# A nanobody interface with a rhodanese-like domain

The target was a rhodanese-like domain-containing protein from Lacticaseibacillus.

Target sequence: MTRRYKQYGGEIDGAQFEETMRKAQVIDLRESRDFHKSHVMGARNVPYSQFKEKIVGLRKDLPIYMYDMTGAVSLRAARRFQKAGFTQIYWLKNGFDQWSGKTKSDRH

Starting nanobody, numbered sequentially along the chain: QVQLQESGGGLVQAGGSLRLSCAASGSVTSNSVMGWYRQAPGKQREFVAISYKTLTLYAGSVKGRFTISRDNAKNTVYLQMNSLEPEDTAVYYCNVETKRGEYWGQGTQVTVSA

Computed backbone of the complex, before any changes:
């Protein structure tokens, strides 16, 4: 399990995420309320509660950069992305709670 | 200022391999994003691979066939290209992103014949 997981990605820190994210599909796994309040600039909302339904529009030939609030859900989401055929899957260490890069808010 | 010198391009038959090198001179550090892009005739330049610290990323079309690596002591990035296909034919460009700007090489031609 660990070797298959590492073949398709892994956890990356904030600097790695921020400096390379323009090459990836940036995915916010939090619920829409949290997303609209504040999210990583350029992120698309794919709430984990709606995961299967919401990933249909994502390109499997591009890397996935995802995050949740603290990192707790991301490993589980990574396994689901892998099963859905995605091959480069990374997630933000310590989640949005520790993010220091650019953000966007849909609430003003 | 950063200057980039690519090498290793050429003509190869499908199924073959090539190794590209790009030596960077000037203000390049281990914190720079180094990578490869390519442009086929009549198409837009497209991402191939990047390396940043321990992270490597690939375009889906090359994942599993191409391997990027770097030697920070020599400020050199490599692209090992295996199982080449005619669709890989393009000019390959080295790219370095630093705090001061983005720099491009002049490119090296890779031609893969059927």

All structures and changes in binding were computed predictions, and none was checked by experiment.

## CDR2 against the target helix

The first trial, L55H in the binder's CDR2, ranked far worse than the starting design. L55 had rested against target Q16 and T20 on a helix and Y90 on a strand, whereas the variant could not be placed reliably. With no dependable new contacts to compare, the cause was unclear.

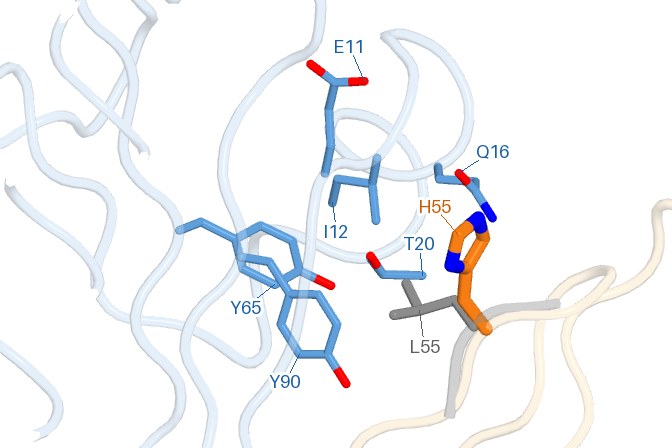
L55H laid onto the earlier pose, with the old side chain gray, the new one orange and target residues, including Q16, T20 and Y90, blue. Only one of the repeated predictions is pictured each time, with dashes for its possible hydrogen bonds; the text counts only contacts that most of the models share.

The swap Y52F, also in CDR2, ranked better, and this variant became the parent sequence. Y52 had lain against target Q16, E19 and T20. F52 gave up T20 and made a backbone hydrogen bond to Q16, while binder K53 gained contact with Q16 and a salt bridge to target D13. Removing the hydroxyl may have let the loop settle differently against the helix.

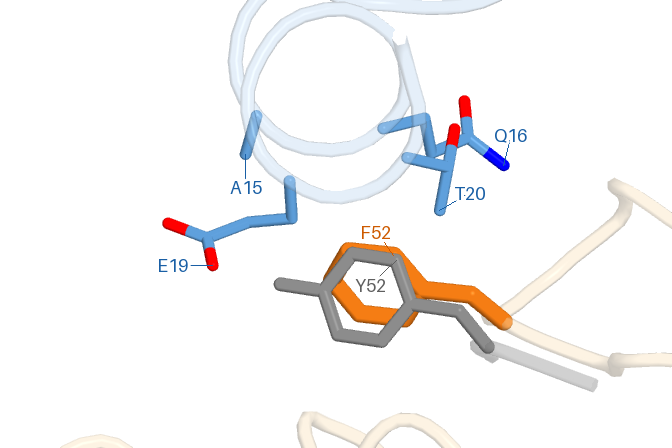
Y52F beside target A15, Q16, E19 and T20.

The CDR2 pair I50L/L55H ranked far worse than the parent sequence. Binder I50 had touched target T20 and K23, and L55 had touched target I12, Q16, T20 and Y90, but the variant had no dependable pose. The result echoed L55H alone and said little about L50.

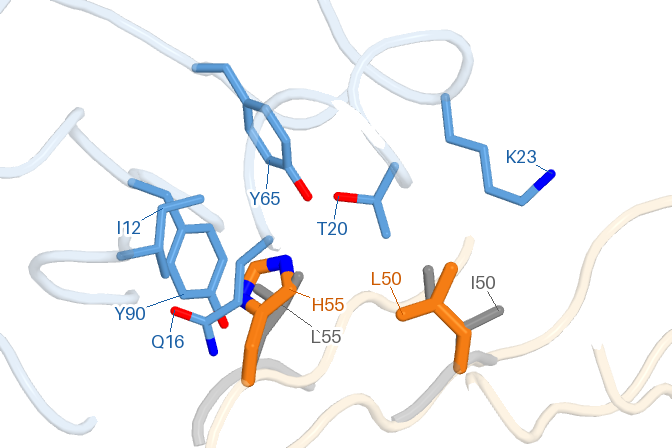
I50L/L55H laid onto the earlier pose, near target I12, T20, K23 and Y90.

I50L/T56N was expected to enhance affinity greatly, and both swaps were carried forward. L50 kept the contact with target T20 but not K23, and N56 retained threonine's backbone hydrogen bond to target Y90, a bond that needs no particular side chain. These small differences did not explain so large a gain, and neither swap could be credited alone.

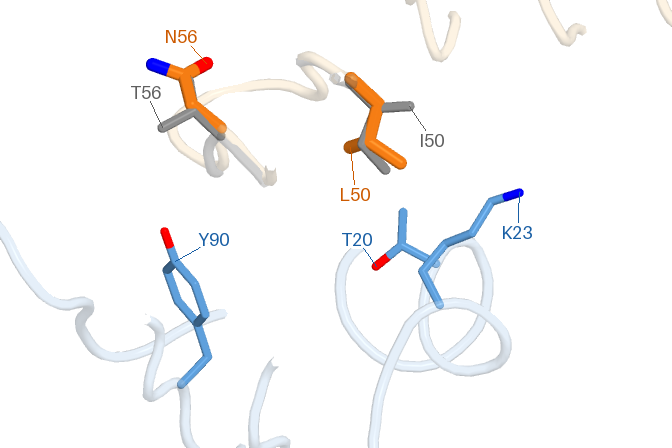
I50L/T56N with target T20, K23 and Y90.

The reversal F52Y ranked worse. Both rings touched target Q16 and E19, and the backbone hydrogen bond to Q16 persisted, but tyrosine exchanged contact with target A15 for T20. Phenylalanine had now been preferred in two backgrounds, perhaps because a ring without a hydroxyl sat more comfortably toward the nonpolar A15.

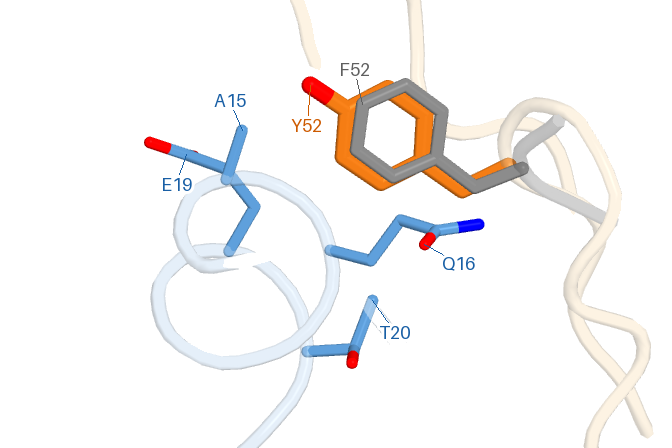
F52Y against target A15, Q16, E19 and T20.

## CDR2 along the target strands

With L55F, the design ranked far worse than the parent sequence. Leucine had fitted among target I12, Q16, T20 and Y90, and no reliable arrangement emerged with phenylalanine. The larger, rigid ring may have been hard to accommodate with its neighbors unchanged.

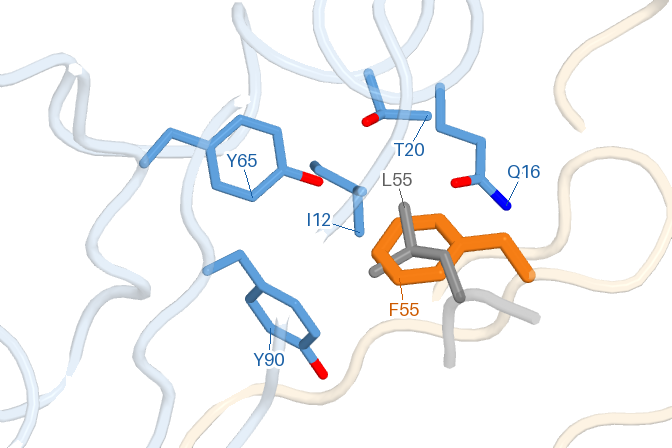
L55F among target I12, Q16, T20, Y65 and Y90.

L55F/L57V was expected to reduce affinity and was not kept. F55 retained leucine's partners and added target Y65, while V57 held target P63 and Y90 but lost K23 and Y65. In the framework, Y37 and F47 gained contact with target K23 and L62, respectively, but E46 approached the like-charged target D61. Binder F52 lost its backbone hydrogen bond, and K53 its contacts with target D13 and Q16. The shorter valine possibly made room for the ring, at a cost elsewhere.

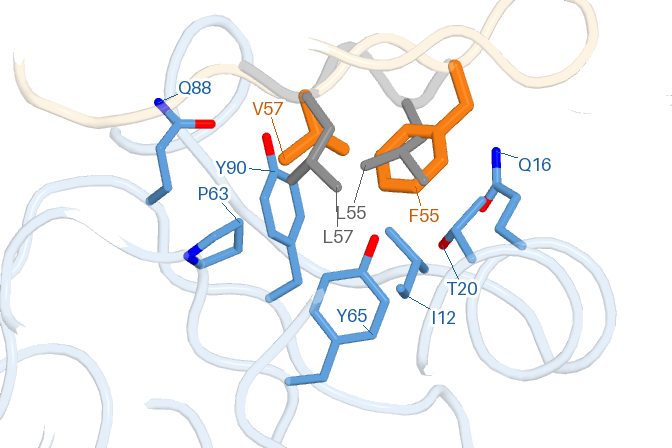
L55F/L57V with target I12, T20, P63, Y65 and Y90.

The CDR2 swap Y58L ranked far worse. The backbone hydrogen bond to target Q88 survived, but leucine did not lie against that residue as tyrosine had. A broad aromatic face probably suited the glutamine better than a branched aliphatic chain.

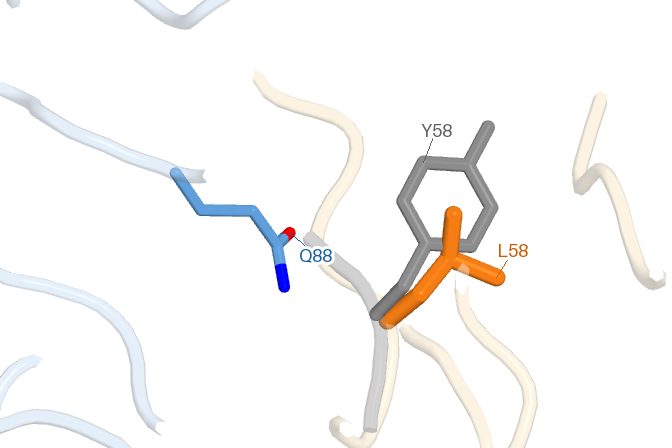
Y58L beside target Q88.

Changing two neighbors in L57T/Y58K was expected to reduce affinity sharply. L57 had contacted target K23, P63, Y65 and Y90, and Y58 had lain against target Q88, but the variant's placement was uncertain. Polar replacements plausibly removed useful nonpolar surface, although their effects could not be separated.

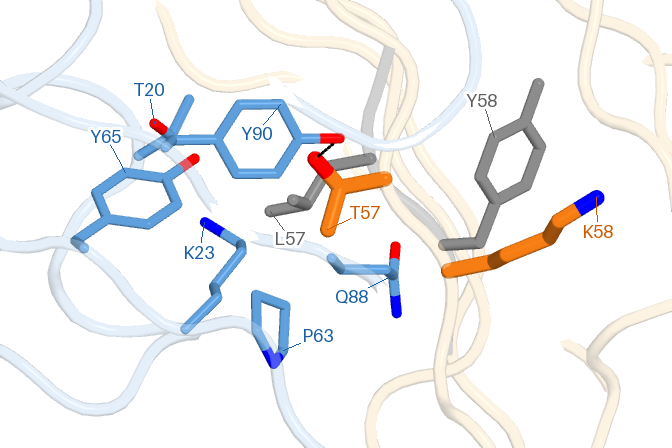
L57T/Y58K with target K23, P63, Y65, Q88 and Y90.

## Positions spanning the helix and strands

F52I/L57N ranked far worse than the parent sequence. F52 had covered target A15, Q16 and E19, and L57 the patch around target P63, Y65 and Y90, whereas the new side chains could not be located with confidence. Losing the ring, bringing an amide to a largely nonpolar patch, or both may have been responsible.

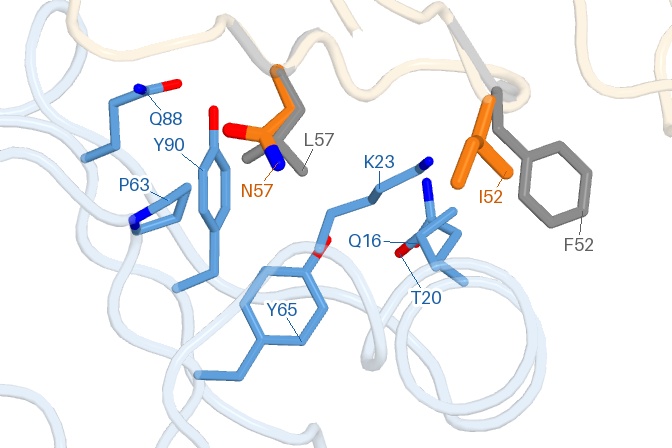
F52I/L57N laid onto the earlier pose, near target Q16, P63, Y65 and Y90.

For L50N/L57V, the ranking was far worse. No trustworthy pose remained to show whether position 50 still reached target T20, or position 57 its strand and loop partners. Valine had made fewer contacts in its earlier pairing, and asparagine was probably a poor partner for the methyl group of T20, but neither swap was tested alone.

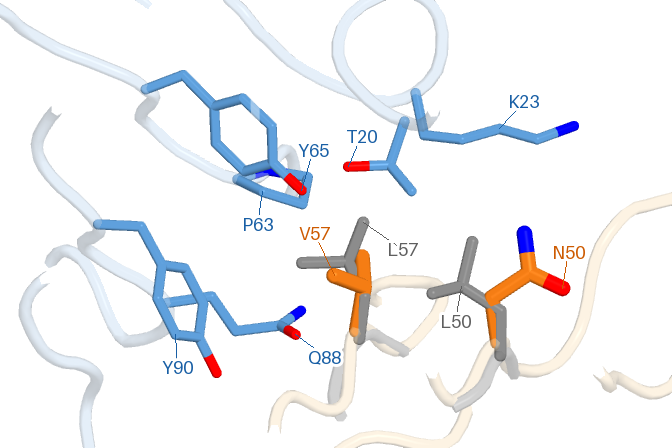
L50N/L57V laid onto the earlier pose, near target T20, K23, P63 and Y90.

The single swap F52L was expected to reduce affinity greatly. Phenylalanine had spanned target A15, Q16 and E19, while leucine yielded no convincing complex. Hydrophobicity alone therefore seemed insufficient here, and the flat ring probably mattered.

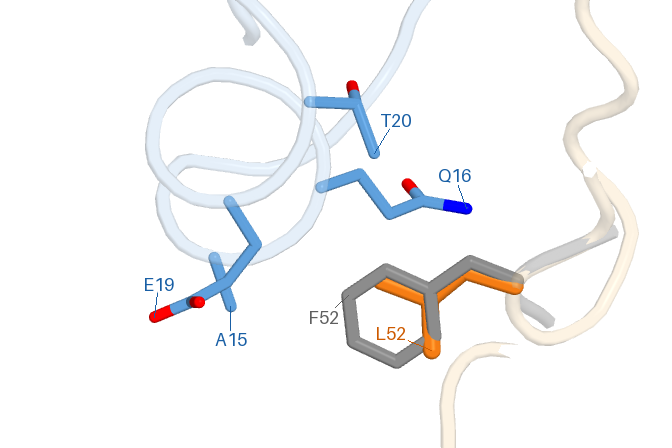
F52L laid onto the earlier pose, beside target A15, Q16, E19 and T20.

F52M/Y58K ranked far worse. Flexible chains replaced the rings that had met the target helix and target Q88, and the binding geometry became uncertain. This agreed with an aromatic preference at both positions, without showing which loss cost more.

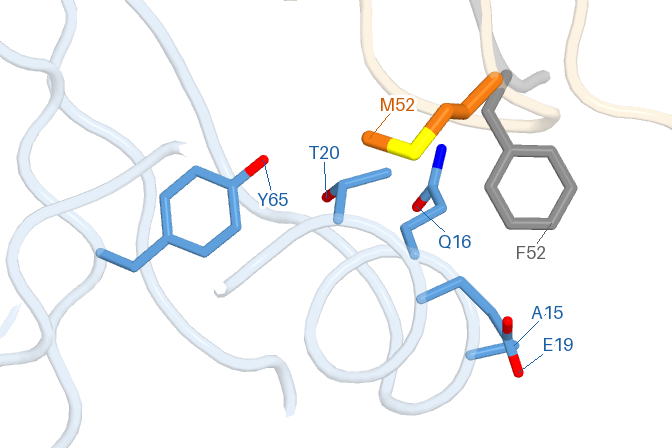
F52M laid onto the earlier pose, near target A15, Q16, E19 and T20.

## The CDR loops around target Q16 and E19

L55H/E97N ranked better and became the parent sequence. H55 kept leucine's contacts with target I12, Q16, T20 and Y90, and added packing and a hydrogen bond with target Y65. In CDR3, E97 had been close to the like-charged target E19, whereas neutral N97 made no persistent contact. The backbone hydrogen bond of binder F52 was lost, as were the contacts of K53 with target D13 and Q16.

The new hydrogen bond and relief of repulsion may have outweighed those losses, but neither swap was isolated in this background. Histidine apparently depended on context, since this design differed from the earlier I50L/L55H variant only by T56N and E97N.

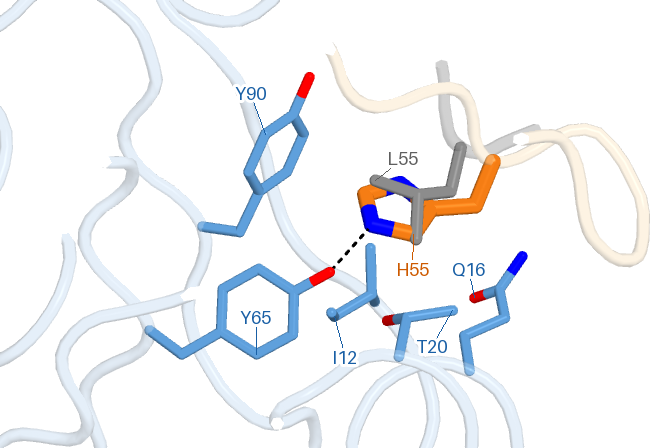
L55H among target I12, Q16, T20, Y65 and Y90.

Against this parent sequence, V33L/F52M ranked far worse. V33 in CDR1 had only grazed target E19, while F52 had rested on target A15, Q16 and E19. The variant could not be positioned reliably. Loss of the ring was the likelier cause, although added bulk at position 33 could have contributed.

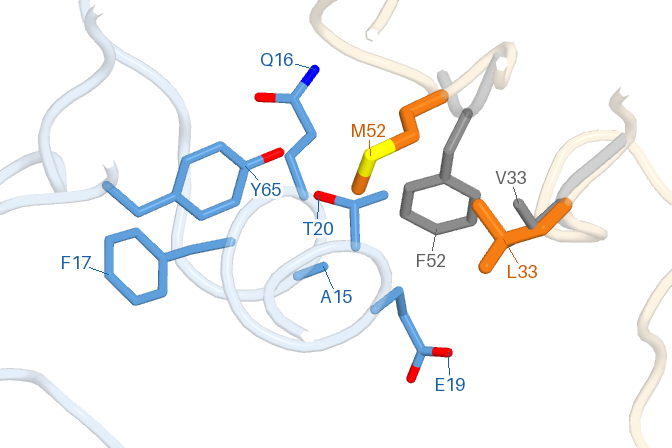
V33L/F52M laid onto the earlier pose, near target A15, Q16, F17 and E19.

T54S in CDR2 ranked about the same, leaving the parent sequence unchanged. Threonine had only brushed target Q16, and serine made no lasting contact, so the missing methyl group appeared to matter little.

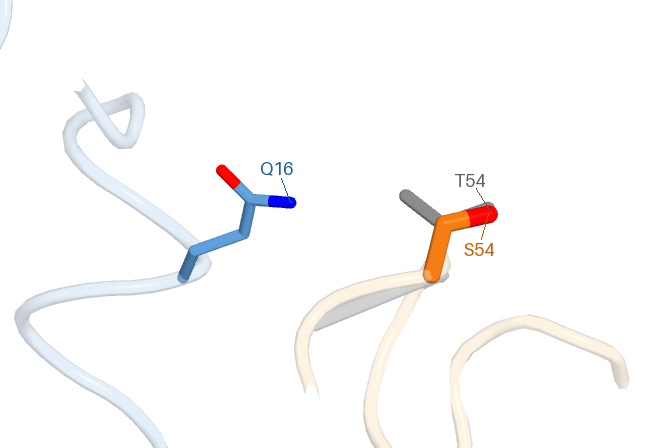
T54S beside target Q16.

## The interface as a whole

The best design carried I50L/Y52F/L55H/T56N/E97N, ranked far better than the start and had a confidently predicted interface.

Final sequence: QVQLQESGGGLVQAGGSLRLSCAASGSVTSNSVMGWYRQAPGKQREFVALSFKTHNLYAGSVKGRFTISRDNAKNTVYLQMNSLEPEDTAVYYCNVNTKRGEYWGQGTQVTVSA

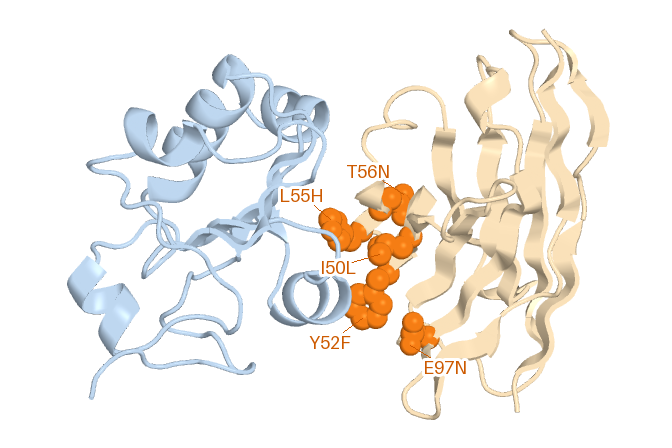
The whole final complex, with the target pale blue, the binder pale orange and side chains that differ from the start as orange spheres.

CDR2 carried most of the modelled interface. The backbones of binder N56, Y58 and framework G60 formed hydrogen bonds with target Y90, Q88 and D61, respectively. Framework Y37 and F47 met target K23, and framework K63 met target Q88, though no framework position was varied.

On the binder, the predictions favored phenylalanine at 52 against the helix, leucine at 57 against target P63, Y65 and Y90, and tyrosine at 58 beside target Q88. The evidence for L57 came only from paired swaps. They also favored L50 together with N56, and either leucine at 55 or, alongside N56 and a neutral N97, a histidine reaching target Y65. Position 54 tolerated serine. They disfavored nonaromatic residues at 52 or 58, phenylalanine at 55 and, less certainly, shorter or polar residues at 57, asparagine at 50 and a negative charge near target E19.